Biochemist: An arginine sits on a helix in the middle of this site, with a tyrosine and a tryptophan nearby. The target is an MGMT family protein from the Bacteroidota/Chlorobiota group, and the binder is an antibody Fv.

Target sequence: MTAGGNKKNGSGKDFYERVFEVVARIPEGKVTTYGAIARHLGTGGSARLVGWALNSTLSEEKAGTNEGQTMLPCHRVVNRNGELTGKAWFGGDVMEDLLRSEGVRFDPDGSVDMSRHYWEP

Starting design: VH: EVQLVESGGGLVQPGGSLRLSCAASGFTSNDDLMNWVRQAPGKGLEWVGQILDFDDRYTTHYAESVKGRFTISRDDSKNSLYLQMNSLKTEDTAVYYCARQEWGTPEPRLYWGQGTTVTVSS VL: DIVMTQTPLSLSVTPGQPASISCKSSQSLELLPGYAELNWVLQKPGQSPQRLIYEASKRDSGVPDRFSGSGSGTDFTLKISRVEAEDVGVYYCMQGAFGNTFGQGTKLEIK

How should I read the comparisons?

Structural biologist: Every structure and binding outcome here comes from computation, not from experiment. HC and LC mark the binder's heavy and light chains, and residues without either label belong to the target. Numbering is sequential along each chain, rather than by an antibody scheme.

Biochemist: What does HC Trp103 to Thr do in CDR-H3?

Structural biologist: Predicted binding is reduced. The tryptophan rests against Tyr34, Ala47 and that central arginine, Arg48, whereas the threonine design cannot be placed reliably. A small side chain probably cannot cover the surface that the broad indole ring does.

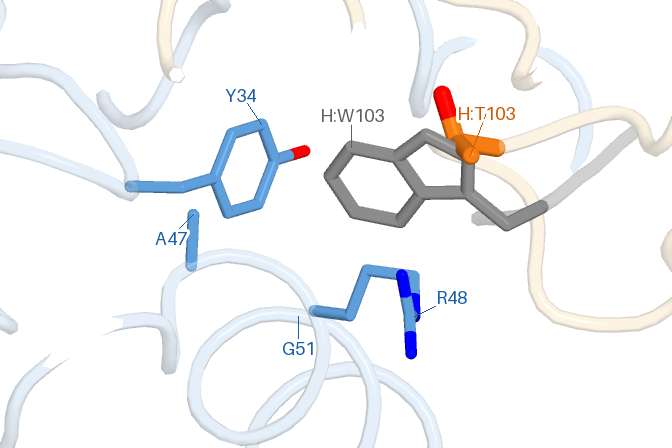
HC Trp103 to Thr is overlaid on the earlier pose near Tyr34, Ala47 and Arg48, with the old side chain gray, the new one orange and target residues blue. Throughout, dashed lines are the polar contacts of just the one model drawn; some don't hold up in repeat predictions, and the text doesn't count them.

Biochemist: How about HC Trp103 to Tyr, together with HC Asp56 to Leu in CDR-H2?

Structural biologist: The pair underperforms in silico. Tyrosine offers a smaller ring to Tyr34, Ala47 and Arg48, while leucine replaces an aspartate that grazes the stretch from Gly45 to Arg48. The resulting pose is uncertain, and neither substitution can be blamed alone.

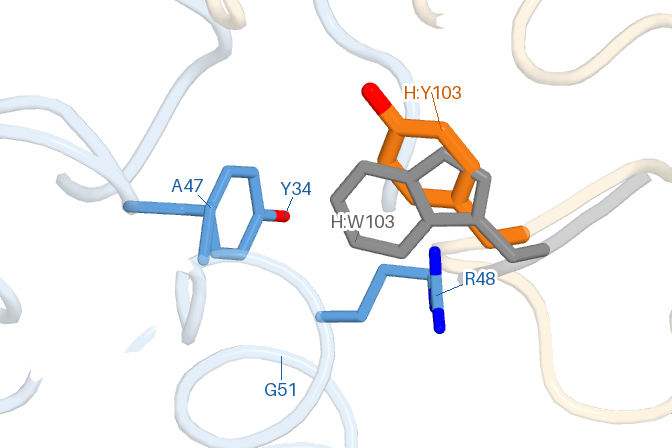
HC Trp103 to Tyr is overlaid on the earlier pose beside Tyr34, Ala47 and Arg48.

Biochemist: And HC Asp56 to Val by itself?

Structural biologist: The modelled interaction gets much weaker, with no dependable pose. The aspartate's light contact with Gly45 through Arg48 hardly explains so large a drop. Perhaps the backbone there, where a loop enters a helix, needs a hydrogen-bond acceptor, which valine's side chain lacks.

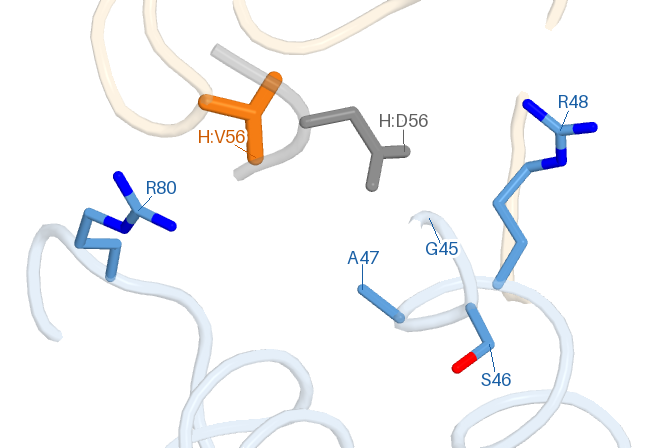
HC Asp56 to Val is overlaid on the earlier pose near Gly45, Ser46, Ala47 and Arg48.

Biochemist: What happens with LC Glu55 to Asp in CDR-L2?

Structural biologist: It reduces predicted binding. The glutamate lies against Trp52 and hydrogen-bonds to it. Aspartate keeps the charge but is a methylene shorter, so reach may matter, although the new geometry is too uncertain to confirm that.

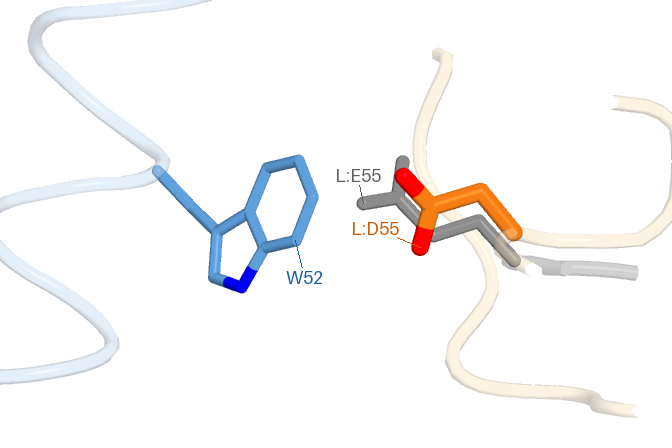
LC Glu55 to Asp is shown beside Trp52.

Biochemist: What about HC Pro106 to Met in CDR-H3?

Structural biologist: This design underperforms in silico. Proline nestles against Ala88 and Trp89, and its ring restricts the backbone. Flexible methionine may give up both fit and loop shape, but there is no trustworthy pose to inspect.

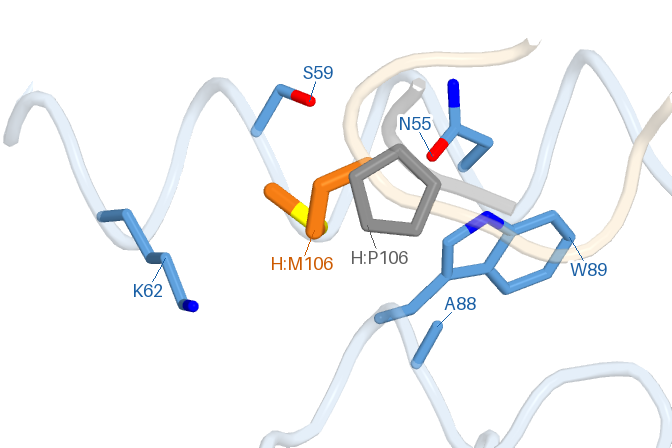
HC Pro106 to Met appears with Asn55, Ala88 and Trp89.

Biochemist: How does LC Gly96 to Glu fare in CDR-L3?

Structural biologist: The modelled interaction gets weaker. Glycine only brushes Arg48, and although an acid could in principle pair with that arginine, no reliable arrangement emerges. The loop may not accommodate a long, charged side chain.

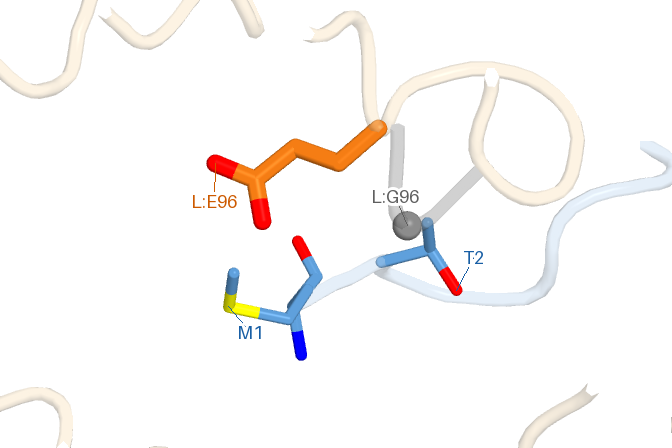
LC Gly96 to Glu is drawn with Met1 and Thr2.

Biochemist: Suppose HC Thr105 to Ile is combined with LC Pro33 to Leu?

Structural biologist: Predicted binding drops. The CDR-H3 threonine makes glancing contact with Asn55, Thr85 and Trp89. The CDR-L1 proline touches Gly12, and its backbone hydrogen-bonds to Tyr16. Replacing it might loosen that loop, but the new contacts are unresolved and the two effects cannot be separated.

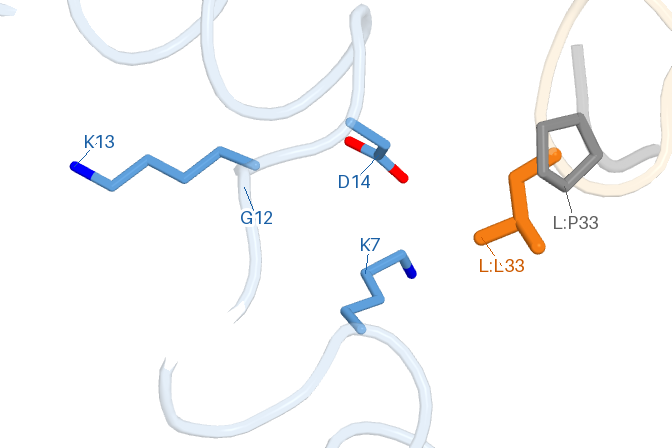
LC Pro33 to Leu is shown with Lys7, Gly12, Lys13 and Asp14.

Biochemist: And HC Pro106 to Tyr?

Structural biologist: It underperforms the running best in silico. An aromatic ring could conceivably stack on Trp89, yet the design has no convincing placement. Taken with methionine, this suggests that compact, rigid proline suits the Ala88 and Trp89 surface better than extra bulk does.

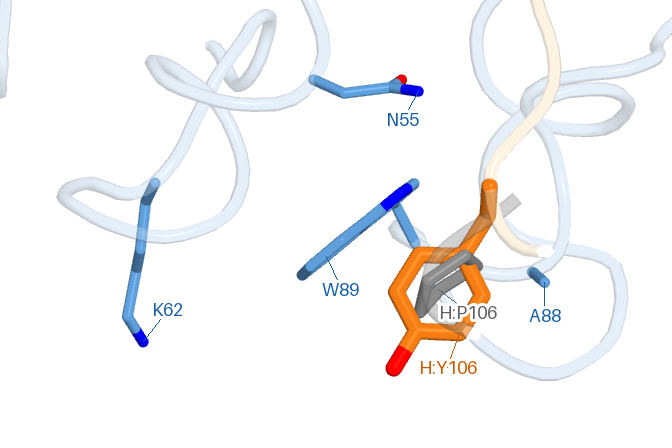
HC Pro106 to Tyr appears with Asn55, Lys62, Ala88 and Trp89.

Biochemist: What comes of LC Gly96 to Asp?

Structural biologist: Predicted binding is reduced, so the starting design remains the running best. Glycine's faint contact with Arg48 gives way to an uncertain pose. Since both acids fare poorly, their charge, their size or the loss of glycine's flexibility could be responsible.

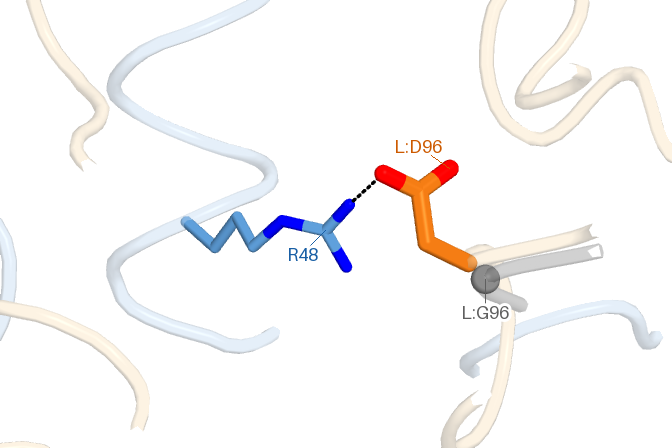
LC Gly96 to Asp is shown beside Arg48.

Biochemist: What does HC Asp31 to Asn do in CDR-H1?

Structural biologist: The modelled interaction gets stronger, making this the running best. Aspartate hydrogen-bonds to Asn79 but sits near Glu83, another negative charge. Neutral asparagine bonds to Thr85 instead, while HC Asp56 settles against Ala47 and LC Leu32 against Trp52. Less repulsion in this pose may contribute, as may the adjusted fit.

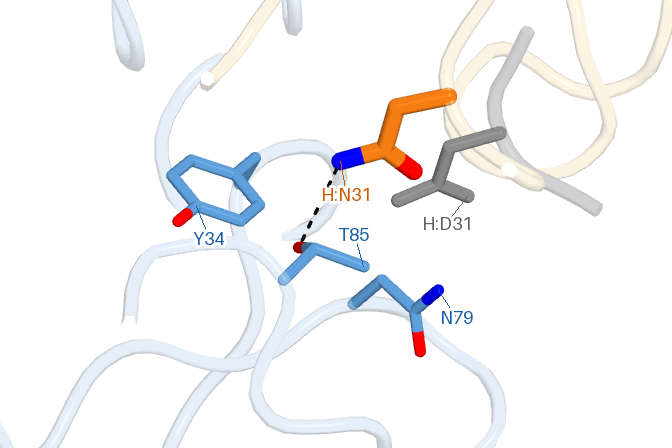
HC Asp31 to Asn is drawn with Tyr34, Asn79 and Thr85.

Biochemist: How about HC Phe54 to Ala in CDR-H2?

Structural biologist: Predicted binding is greatly improved, and the substitution is carried forward. Alanine contacts Arg80, as phenylalanine does. Elsewhere, the HC Gly104 backbone gains a hydrogen bond to Asn55 and LC Leu31 meets Ala3, though LC Leu32 leaves Trp52. I infer that the bulky ring hinders the seating of other loops.

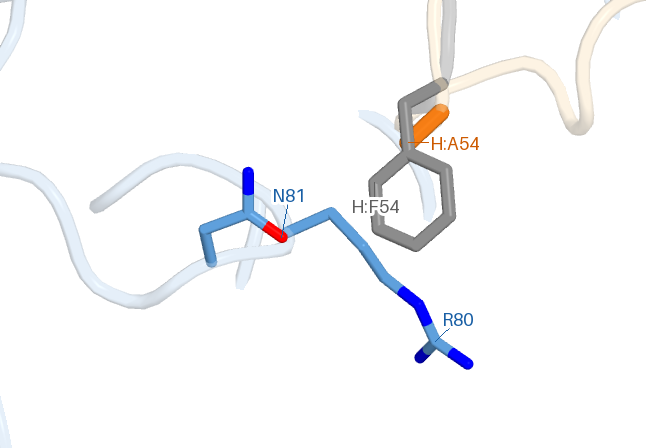
HC Phe54 to Ala appears beside Arg80 and Asn81.

Biochemist: What happens with HC Arg57 to Asp plus LC Ala36 to Ile?

Structural biologist: Together they outperform the running best in silico, and both are kept. The CDR-H2 arginine lies against the similarly charged Arg39, whereas aspartate forms a salt bridge with Arg80. The HC Ala54 backbone also gains a hydrogen bond to Arg80, while LC Leu31 loses Ala3. LC position 36, in CDR-L1, has no persistent target contact either way. Charge reversal is a plausible explanation, but no design isolates it.

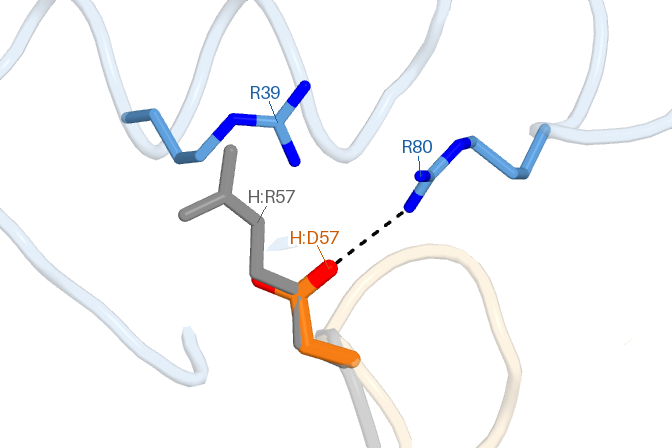
HC Arg57 to Asp is shown with Arg39 and Arg80.

Biochemist: And LC Leu31 to Met in CDR-L1?

Structural biologist: Predicted binding is essentially unchanged, so leucine stays. Both side chains lean on Leu49, which seems to accept either hydrophobic partner.

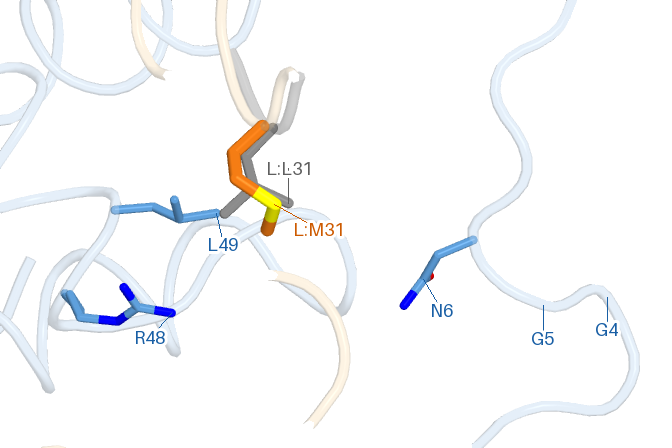
LC Leu31 to Met is drawn with Gly4, Arg48 and Leu49.

Biochemist: What does HC Asn31 to Asp do in this background?

Structural biologist: The modelled interaction holds about level, and asparagine is retained. Either residue now hydrogen-bonds to Asn79 and Thr85. Aspartate loses the packing against Asn79, but HC Asn30 gains contact and a hydrogen bond with Glu83, which may compensate. Asparagine's earlier advantage therefore appears to depend on its surroundings.

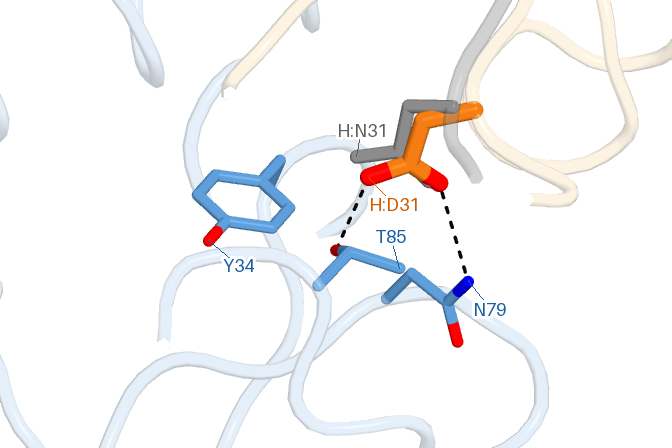
HC Asn31 to Asp appears with Tyr34, Asn79 and Thr85.

Biochemist: How does LC Gly96 to Ala fare?

Structural biologist: It roughly matches the running best in silico, and glycine stays. In this background both residues hydrogen-bond to Arg48 through their backbone. With alanine, LC Glu55 trades its hydrogen bond to Trp52 for packing. A small neutral side chain seems tolerable here.

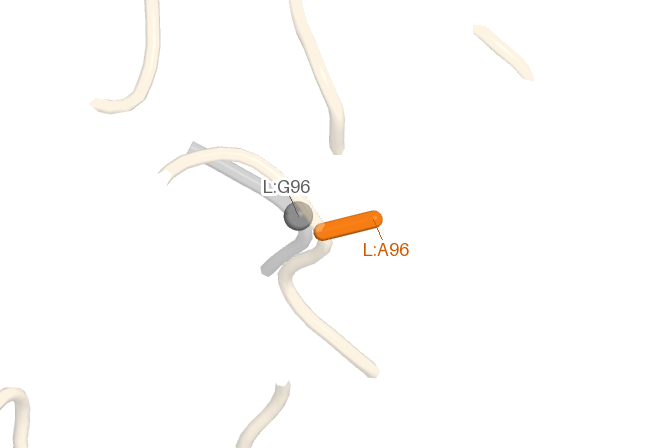
LC Gly96 to Ala is shown with no target residue close enough to draw.

Biochemist: Which design ranks highest overall?

Structural biologist: The one combining HC Asp31 to Asn, HC Phe54 to Ala, HC Arg57 to Asp and LC Ala36 to Ile. It far outperforms the start in silico, and its interface is predicted with confidence.

Its sequence: VH: EVQLVESGGGLVQPGGSLRLSCAASGFTSNNDLMNWVRQAPGKGLEWVGQILDADDDYTTHYAESVKGRFTISRDDSKNSLYLQMNSLKTEDTAVYYCARQEWGTPEPRLYWGQGTTVTVSS VL: DIVMTQTPLSLSVTPGQPASISCKSSQSLELLPGYIELNWVLQKPGQSPQRLIYEASKRDSGVPDRFSGSGSGTDFTLKISRVEAEDVGVYYCMQGAFGNTFGQGTKLEIK

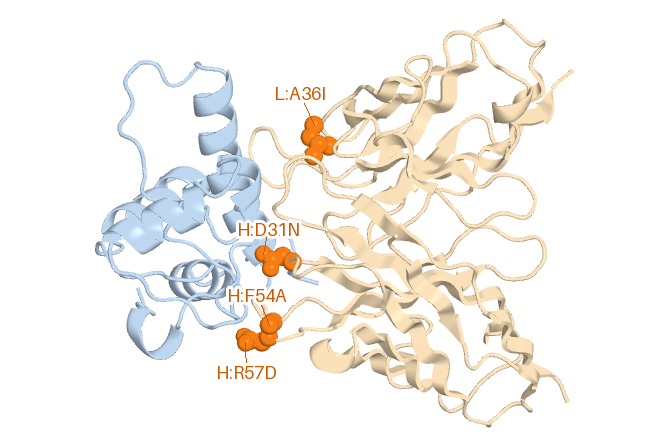
The whole complex shows the target in pale blue and the binder in pale orange, with side chains that differ from the start as orange spheres.

Biochemist: So what does this target want from a binder?

Structural biologist: The predictions favor surrounding Arg48 with a broad aromatic ring at HC Trp103, packing from HC Leu33, a salt bridge from LC Glu37, and hydrogen bonds from LC Tyr35 and the LC Gly96 backbone.

They also favor an acidic CDR-H2, with small HC Ala54 beside Arg80. HC Asp55 bonds to the backbone of Gly35 and Arg80, HC Asp56 bonds to that of Gly45 through Ala47, and HC Asp57 pairs with Arg80.

Around these, the preferred residues are hydrophobic at LC positions 31 and 32 for the Phe15, Tyr16 and Leu49 patch, proline at HC position 106 for Ala88 and Trp89, glutamate at LC position 55 for Trp52, and a short hydrogen-bonding side chain at HC position 31 for Asn79 and Thr85.

The predictions argue against shrinking HC Trp103, shortening LC Glu55, making HC Asp56 hydrophobic, placing bulk at HC positions 54 or 106, putting an acid at LC position 96 and, more tentatively, facing Arg39 with a positive charge.